Interviewer: The starting design is an antibody Fv against the 10 kDa chaperonin from Actinomycetes.

The Fv sequence is: VH: EVQLQQSGTVLARPGASVKMSCEASGYTNKLRIIHWVKQRPGQGLEWIGAILSVLSIASYIQKFKGKAKLTAVTSTTSVYMELSSLTNEDSAVYYCTLMDHQFILQYWGQGTLVTVSA VL: EIVLTQSPVTLSVTPGDSVSLSCRASRDINFMLHWFQQTSHESPRLLIKYAFELDSGIPSRFSGSGSGTDFTLSINSVETEDFGMYFCQQFFTRPWTFGGGTKLEIK

The target sequence is: MARSEITAQPTSARDGLELSFESANADGNSVANTGQQVTVVRSSASSDRLVTQVTGGVVRGLALNDPDVTVPAGSTVVLGPWPTIYNQDDGTVHLDYDDETSLEVAVIEVG

Folding the sequences together gives this model.
């Protein structure tokens, strides 16, 4: 399993600076989540893409279903911040893609 | 004390545009996400879209793409919504609301009444 | 888009009655649902967060339950200040959506 971690960029590096995007990973991405991160997904695809937030499984005895977001063709979507109840055991949220091609991802730490 | 102050009532003709404001004060978290909600008289709440003010990144429900435009001034706490090509269906109260760190629309403005009539 | 269907549309009661308001989601939203109250044509006010958790300062006569697709707001012994509109709102996925509301009115 070769999920790739995306490191959050600090807010102090933003105005007048370009966000650093990385290609979405075929095996998914992970993001440390304290509830203070925003994830930006940028698509140059000609068709819609689906991004799924893979939950950590069971919370308070309930198995959680995975929320998802459509990224329309050629668009940019902001994900999060996420409630920490979505975190995996290691404190990250996992992102999966139905098709990672032509997707780029950046993560911003606010605060 | 977190407060959201919205601009005043608008009377407009069909086909015109209106721009309304929402000023947030007392909120110290730099992650400010302002949501906009429409409420026609006697009806429910309809989510329009949201803007991450620090980056001026906006998203909209499909129904309002092309109808609503959200902007932010990064040097202030002001957010704006512009409604274009007004029709009678746009007559409503428009609320801005600030999402807190628990994903709750906790703080609401007093609403801006828009009335569209010939 | 997740559709939230609230029922009944209108509920007429006498103060002191106990009531239940329903919100049904078009897909499983876990417990990612809030309840809002709107009285006297004011801005909405948060009542219940995460399906069951009372917000600070909300009277204990309010309670919430449910998960998945079926959610209930209960008011034990309605008081005159409780009349107004009640909305559910999901935050499971974007876009955020609201239910159409339930009007609680005096009989």
């Amino acid at each position: 399993m070769a999920r790739s971690e995306i490191t959050a960029q600090p807010t102090s590096a933003r105005d007048g600076l370009e966000l650093s995007f990385e290609s979405a990973n075929a095996d998914g991405n992970s993001v440390a989540n304290t509830g203070q991160q925003v994830t930006v997904v940028r698509s140059s695809a000609s068709s819609d893409r689906l991004v799924t937030q893979v939950t950590g499984g069971v919370v308070r005895g309930l198995a959680l279903n995975d929320p998802d977001v459509t990224v329309p063709a050629g668009s940019t979507v902001v994900l999060g911040p996420w409630p920490t109840i979505y975190n995996q055991d290691d404190g990250t949220v996992h992102l999966d893609y139905d098709d990672e091609t032509s997707l780029e991802v950046a993560v911003i730490e606010v605060g | 004390e977190v407060q959201l102050q919205q601009s005043g009532t608008v009377l407009a003709r069909p086909g015109a545009s209106v721009k309304m404001s929402c000023e947030a004060s007392g909120y110290t978290n730099k992650l400010r996400i302002i949501h906009w909600v429409k409420q026609r008289p006697g009806q429910g709440l309809e989510w329009i879209g949201a803007i991450l003010s620090v980056l001026s990144i906006a998203s909209y429900i499909q129904k309002f793409k092309g109808k609503a435009k959200l902007t932010a001034v990064t040097s202030t706490t002001s957010v704006y919504m512009e409604l274009s090509s007004l029709t009678n269906e746009d007559s409503a109260v428009y609320y801005c609301t600030l999402m807190d760190h628990q994903f709750i629309l906790q703080y609401w403005g007093q609403g801006t009444l828009v009335t569209v009539s010939a | 888009e997740i559709v939230l269907t609230q029922s009944p549309v209108t509920l007429s009661v006498t103060p002191g009655d106990s009531v239940s308001l329903s919100c049904r989601a078009s897909r499983d939203i876990n417990f990612m649902l809030h309840w809002f109250q709107q009285t006297s044509h004011e801005s909405p006010r948060l009542l219940i967060k995460y399906a069951f958790e009372l917000d600070s300062g909300i009277p204990s006569r309010f309670s919430g339950s449910g998960s998945g697709t079926d959610f209930t707001l209960s008011i034990n012994s309605v008081e005159t200040e409780d009349f107004g509109m009640y909305f559910c709102q999901q935050f499971f996925t974007r876009p955020w959506t609201f239910g159409g509301g339930t009007k609680l009115e005096i009989k």

How does the Fv sit?

Designer: All structures and outcomes here are computed; none of these binders has been made or measured. Numbering is sequential along each chain, and Fv residues are always marked heavy or light.

Heavy L31 rests against target V38, P81 and V110, heavy L55 against I108, and heavy I57 against V78. Heavy I33 and F103 also meet target P81. Light F31, M32 and F92 add nonpolar contacts, light R27 forms a salt bridge with target D68, and light D28, N30, T93 and R94 supply hydrogen bonds.

Interviewer: What does light F92Y do?

Designer: Light F92, in CDR-L3, lies against target P67. The replacement is predicted to be strongly deleterious, so the parent sequence, the best design so far, stays unchanged. The variant cannot be placed reliably on the target. The site may have no room for a hydroxyl, but that is a guess.

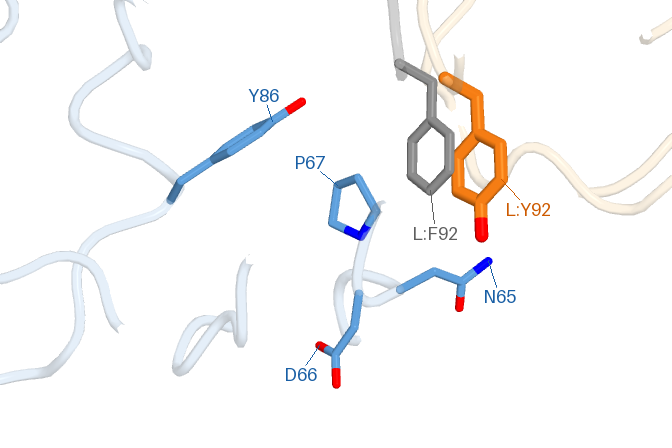
Light F92Y near target N65, D66, P67 and Y86, with the old side chain gray, the new one orange and target residues blue. The close-ups each come from a single predicted structure, whose polar contacts are dashed; the text follows the consensus of the predictions, so the two can differ.

Interviewer: What about heavy L55T, heavy I57G and light F52Y together?

Designer: The two CDR-H2 residues cover target I108 and V78, while light F52 in CDR-L2 grazes target R60. This variant scores far below the parent sequence and yields no dependable pose. Trimming two hydrophobic side chains could remove needed packing, though no single replacement can be blamed.

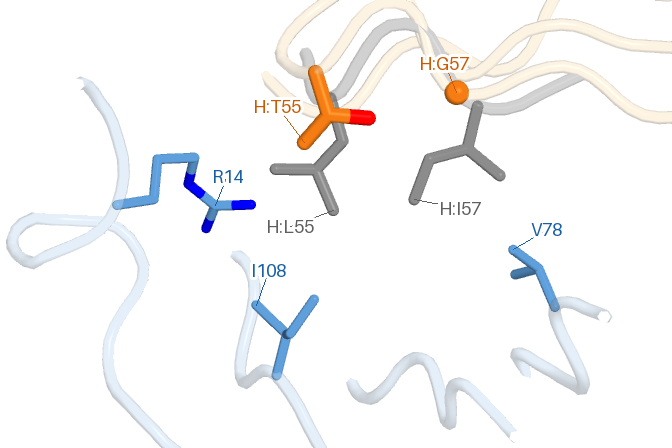
Heavy L55T and I57G, overlaid on the parent's pose, with target R14, V78 and I108.

Interviewer: And heavy F103M?

Designer: That CDR-H3 ring sits against target P81, W82 and P83. Predicted affinity increases, and the variant becomes the parent sequence. Methionine keeps the contacts with target W82 and P83. Light T93 gains a hydrogen bond to target D68, packing against target N65 passes from light D28 to light N30, and light M32 leaves target I85. A flexible side chain may let the whole Fv settle more comfortably.

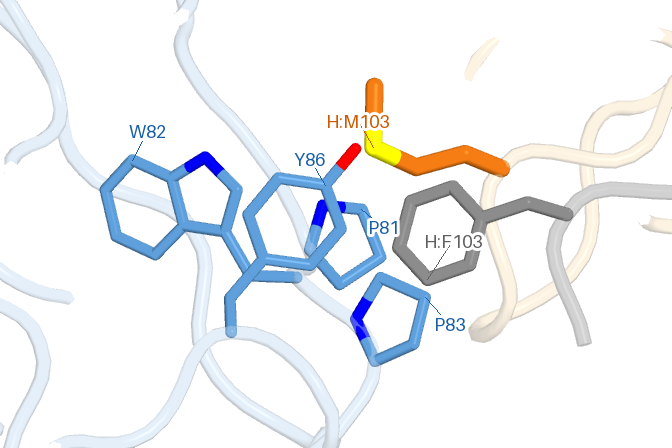
Heavy F103M with target P81, W82, P83 and Y86.

Interviewer: How does heavy H101Y fare?

Designer: This CDR-H3 histidine skims target G35, Q36 and P81 through P83. The replacement is predicted to be neutral and is not kept. Tyrosine skims the same residues, so the larger ring apparently adds little in this setting.

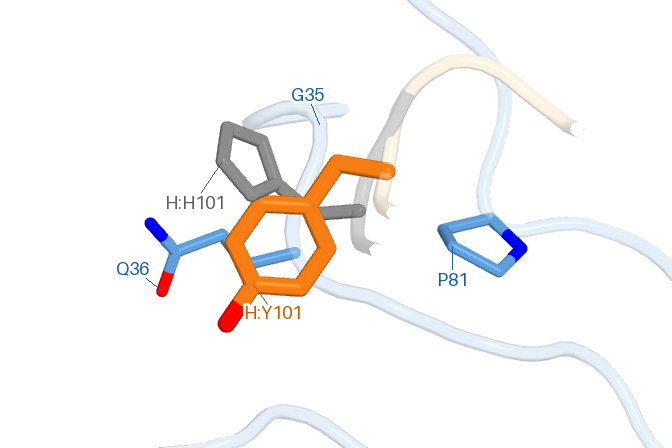
Heavy H101Y with target G35, Q36 and P81.

Interviewer: What happens with heavy L55T alone?

Designer: In the current parent sequence, the leucine contacts target L17 and L19. The replacement is predicted to diminish binding. Threonine reaches only target L19, and other contacts go, including heavy I57 with target V78. A short, polar side chain probably covers this hydrophobic patch less well here.

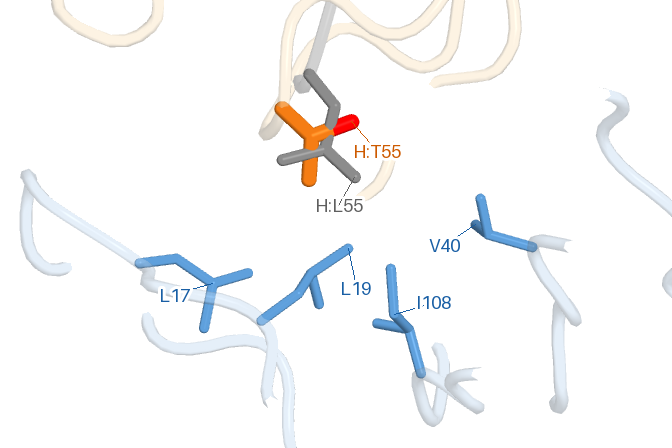
Heavy L55T with target L17, L19, V40 and I108.

Interviewer: And heavy L31M, in CDR-H1?

Designer: The leucine lies against target V38 and V110. Methionine is predicted to be tolerated, without an advantage that would carry it forward. It holds both contacts and adds target I108, suggesting that another flexible hydrophobic side chain does the same job.

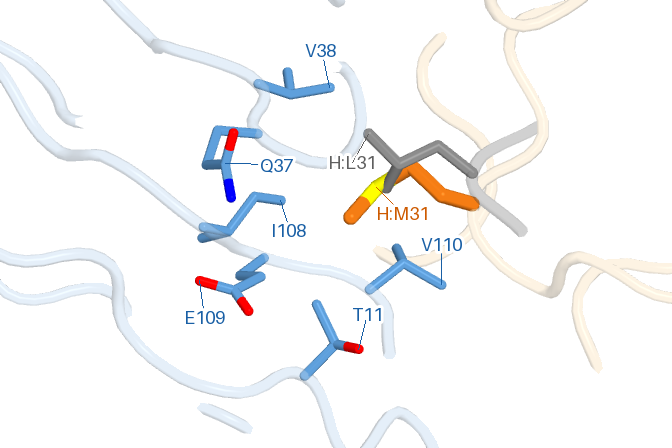
Heavy L31M with target T11, Q37, V38, I108, E109 and V110.

Interviewer: What does heavy M99L do?

Designer: This CDR-H3 methionine only brushes target G80 and P81. Predicted affinity is essentially unchanged, and the parent sequence stands. Leucine brushes just P81, while light-chain contacts with target D66 and D68 lapse. The position seems to contribute little directly.

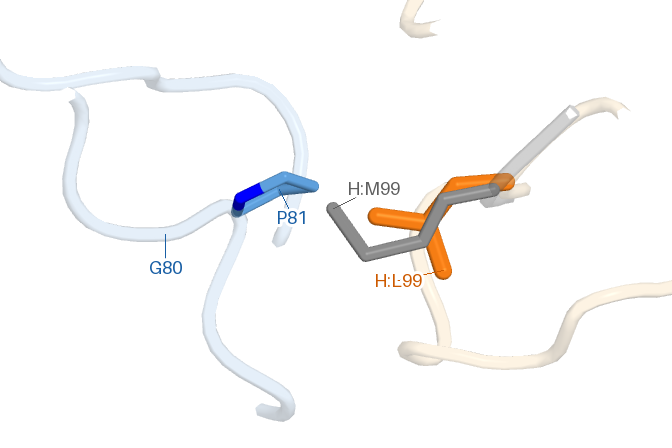
Heavy M99L with target G80 and P81.

Interviewer: And heavy Q102D, in the same loop?

Designer: The glutamine leans on target P83. The variant scores about level with the parent sequence and is set aside. Aspartate hardly reaches the proline, so that contact looks dispensable.

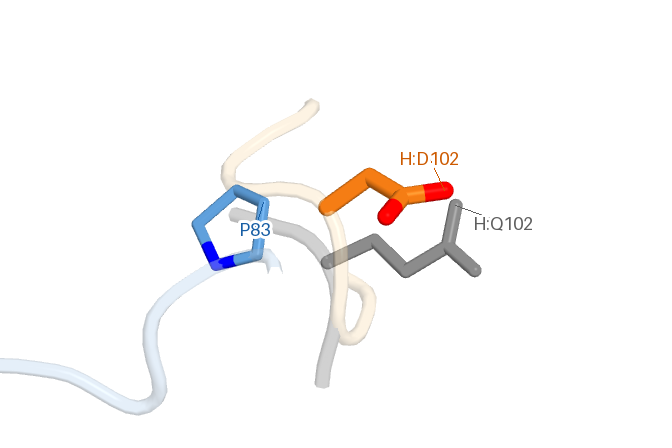
Heavy Q102D with target P83.

Interviewer: What about heavy L31H?

Designer: This again replaces the leucine against target V38 and V110, and it is predicted to be damaging. Histidine keeps V110 and hydrogen-bonds to target T11, but gives up V38, which heavy I33 now meets. The new bond probably fails to repay placing a polar ring on a hydrophobic surface.

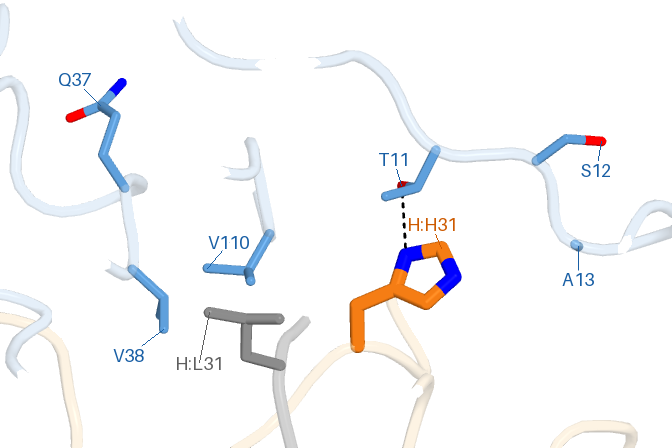
Heavy L31H with target T11, S12, A13, Q37, V38 and V110.

Interviewer: How does light N30H fare?

Designer: This CDR-L1 asparagine nestles against target L64 and N65 and hydrogen-bonds to the N65 backbone. Predicted affinity decreases. Histidine adds hydrogen bonds to target A63 and N65, but light D28 loses its bond to N65 and light F92 leaves target P67. The bulkier ring may make its contacts at its neighbours' expense.

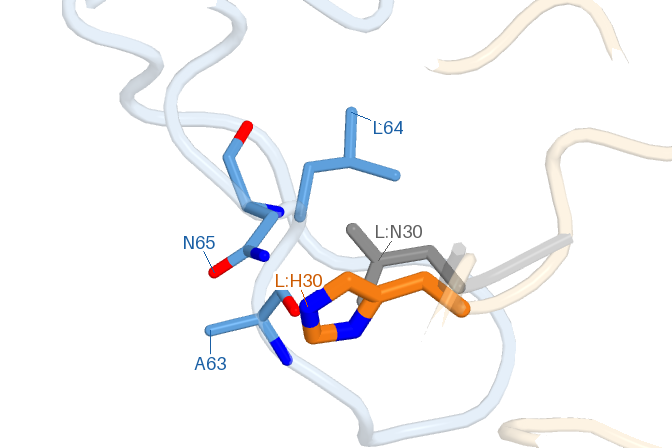
Light N30H with target A63, L64 and N65.

Interviewer: And heavy Q102F?

Designer: The glutamine against target P83 becomes an aromatic residue. This scores below the parent sequence. Phenylalanine makes only glancing contact with the proline, but so does aspartate, so the contacts don't explain the drop.

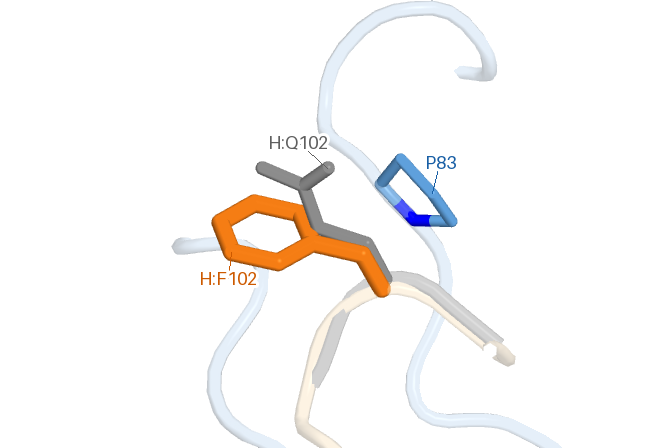
Heavy Q102F with target P83.

Interviewer: What about heavy Q102Y?

Designer: It replaces the same glutamine beside target P83 and is predicted to be deleterious. Tyrosine scarcely meets the proline. Heavy T74 gains a hydrogen bond to target D15, while light T93 loses one to target D68. Taken together, the replacements here suggest that aromatic bulk suits the position poorly.

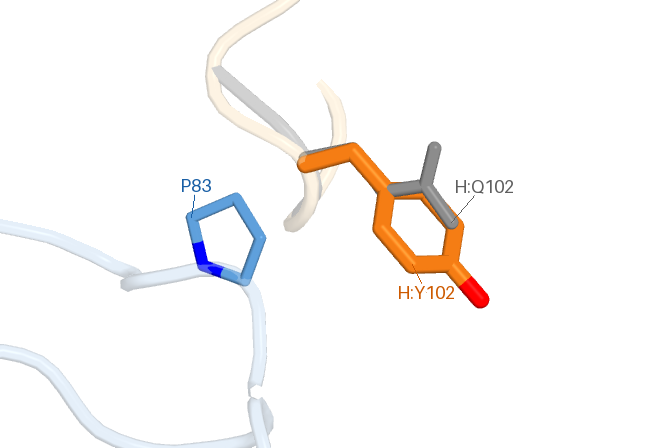
Heavy Q102Y with target P83.

Interviewer: What does light D28N do?

Designer: The aspartate, in CDR-L1, hydrogen-bonds to target N65. The replacement is predicted to boost binding and joins heavy F103M in the parent sequence. Asparagine touches N65 only lightly, and light F31 gains contact with target R60. Removing a negative charge near the loop bearing target D66 and D68 may help, although the contacts alone don't establish that.

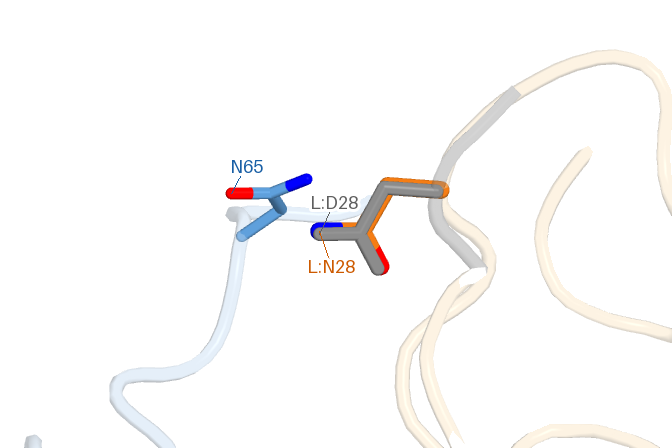
Light D28N with target N65.

Interviewer: How about heavy L55I, light F31W and light F92L together?

Designer: Heavy L55 now contacts target L17, L19 and I108. Light F31 meets target R60 and L64, and light F92 lies along target N65 through P67. The combination is predicted to diminish binding. Isoleucine loses target L17, tryptophan shifts to target L62, and leucine loses target D66 while taking over from light T93 in bonding to the target D68 backbone. Poorer fit is plausible, but the three effects cannot be separated.

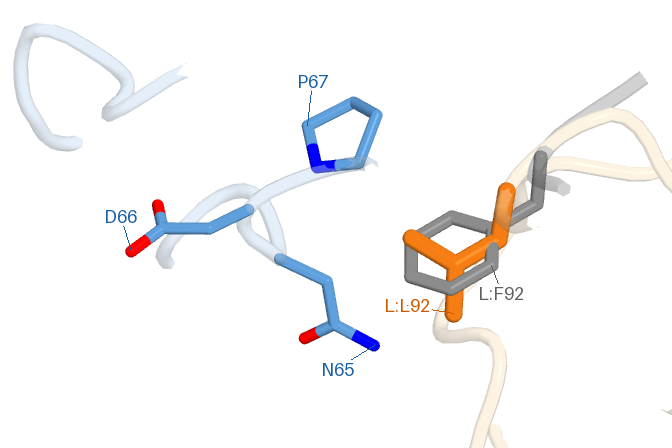
Light F92L with target N65, D66 and P67.

Interviewer: And light R94F?

Designer: This CDR-L3 arginine donates a hydrogen bond to the backbone of target V78. The variant scores below the parent sequence. Phenylalanine finds no lasting contact, and heavy L31 leaves target I108, despite new polar contacts from light R27 and N30. A wholly nonpolar ring may be a poor partner for this stretch of backbone.

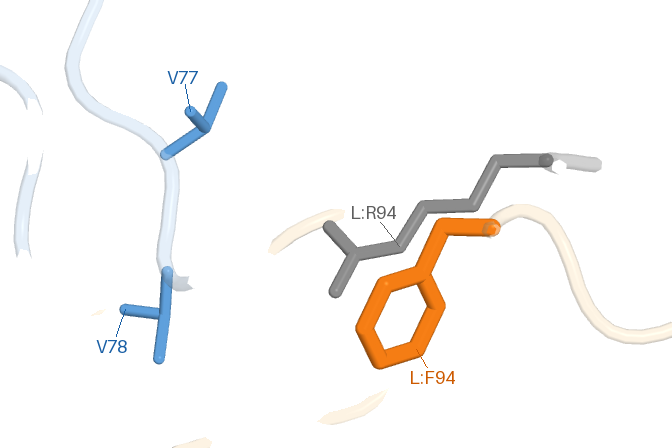
Light R94F with target V77 and V78.

Interviewer: What happens with heavy H101Y, light R94Y and light W96F?

Designer: Heavy H101 skims the target around Q36 and P81, light R94 bonds to the target V78 backbone, and light W96 in CDR-L3 has no consistent contact. The combination is predicted to be beneficial, and all three enter the parent sequence. Heavy Y101 now presses against target Q36 and V110, light Y94 grazes target V78 and G80, and light F96 remains unengaged.

Since heavy H101Y alone is neutral in an earlier parent, its closer fit may depend on the other replacements. The arginine's hydrogen bond appears not to be essential, but no single change can take the credit.

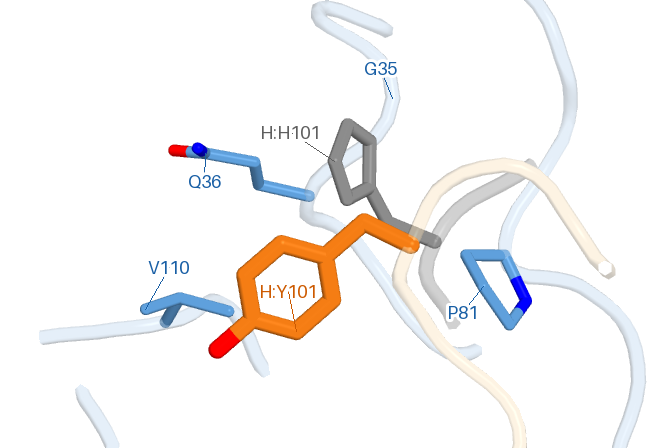
Heavy H101Y with target G35, Q36, P81 and V110.

Interviewer: And heavy N29F, heavy L55T and light F31Y?

Designer: Heavy N29 in CDR-H1 touches target V110, heavy L55 touches target L19, and light F31 covers target V59, R60, L62 and I85. The set is predicted to be neutral and is not adopted. Heavy F29 disengages, and heavy T55 makes only faint contact. Light Y31 loses target I85 but bonds to the R60 backbone, while heavy Y101 bonds to the target V110 backbone. Those gains may offset the lost packing.

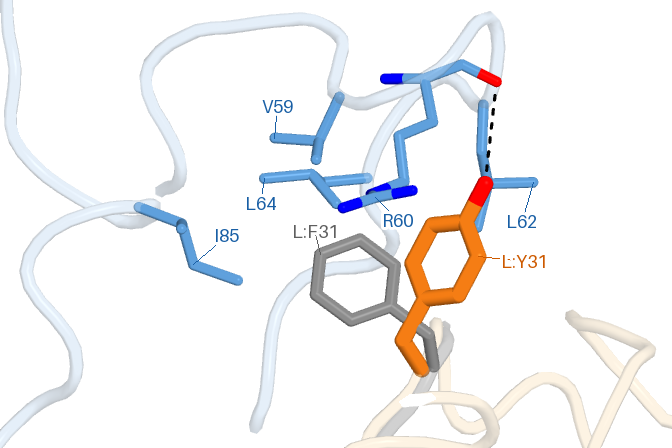
Light F31Y with target V59, R60, L62, L64 and I85.

Interviewer: Which design comes out best overall?

Designer: The one carrying heavy H101Y and F103M with light D28N, R94Y and W96F. It scores far above the start, and its interface is predicted with moderate confidence.

Its sequence is: VH: EVQLQQSGTVLARPGASVKMSCEASGYTNKLRIIHWVKQRPGQGLEWIGAILSVLSIASYIQKFKGKAKLTAVTSTTSVYMELSSLTNEDSAVYYCTLMDYQMILQYWGQGTLVTVSA VL: EIVLTQSPVTLSVTPGDSVSLSCRASRNINFMLHWFQQTSHESPRLLIKYAFELDSGIPSRFSGSGSGTDFTLSINSVETEDFGMYFCQQFFTYPFTFGGGTKLEIK

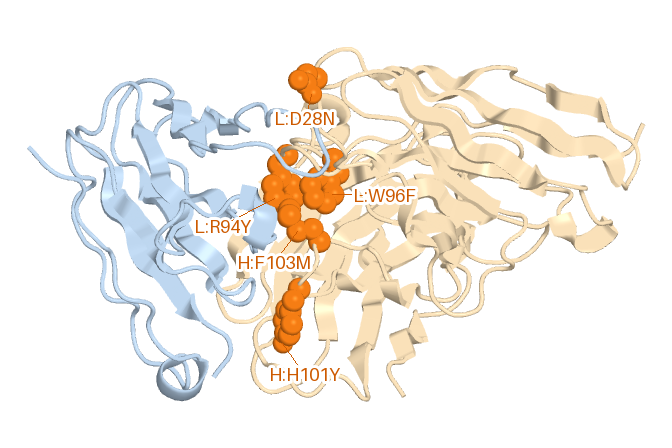
The final complex, with the target pale blue, the binder pale orange and side chains that differ from the start as orange spheres.

Interviewer: What does this target want from a binder?

Designer: On the heavy chain, the predictions favor hydrophobic side chains over the target's nonpolar surface. That means leucine or methionine at heavy 31 near target V110, leucine at heavy 55 against target L19, and methionine over phenylalanine at heavy 103 beside target P83. Heavy I57 covers target V40, T76 and V78, though no variant isolates its value.

On the light chain, they favor asparagines at light 28 and 30 beside target N65, and phenylalanine at light 92 along target N65 through P67. The modelled interface also has light F31 over target V59 and L62, with salt bridges from light R27 to target D68 and light E53 to target R60. Tyrosines at heavy 101 and light 94 are favored as a set with light F96.

The predictions argue against histidine at heavy 31 or light 30, aromatic rings at heavy 102 and phenylalanine at light 94. They most strongly disfavor tyrosine at light 92 and the combination that shortens both heavy 55 and 57. An added hydrogen bond does not assure higher predicted affinity when nearby packing is lost.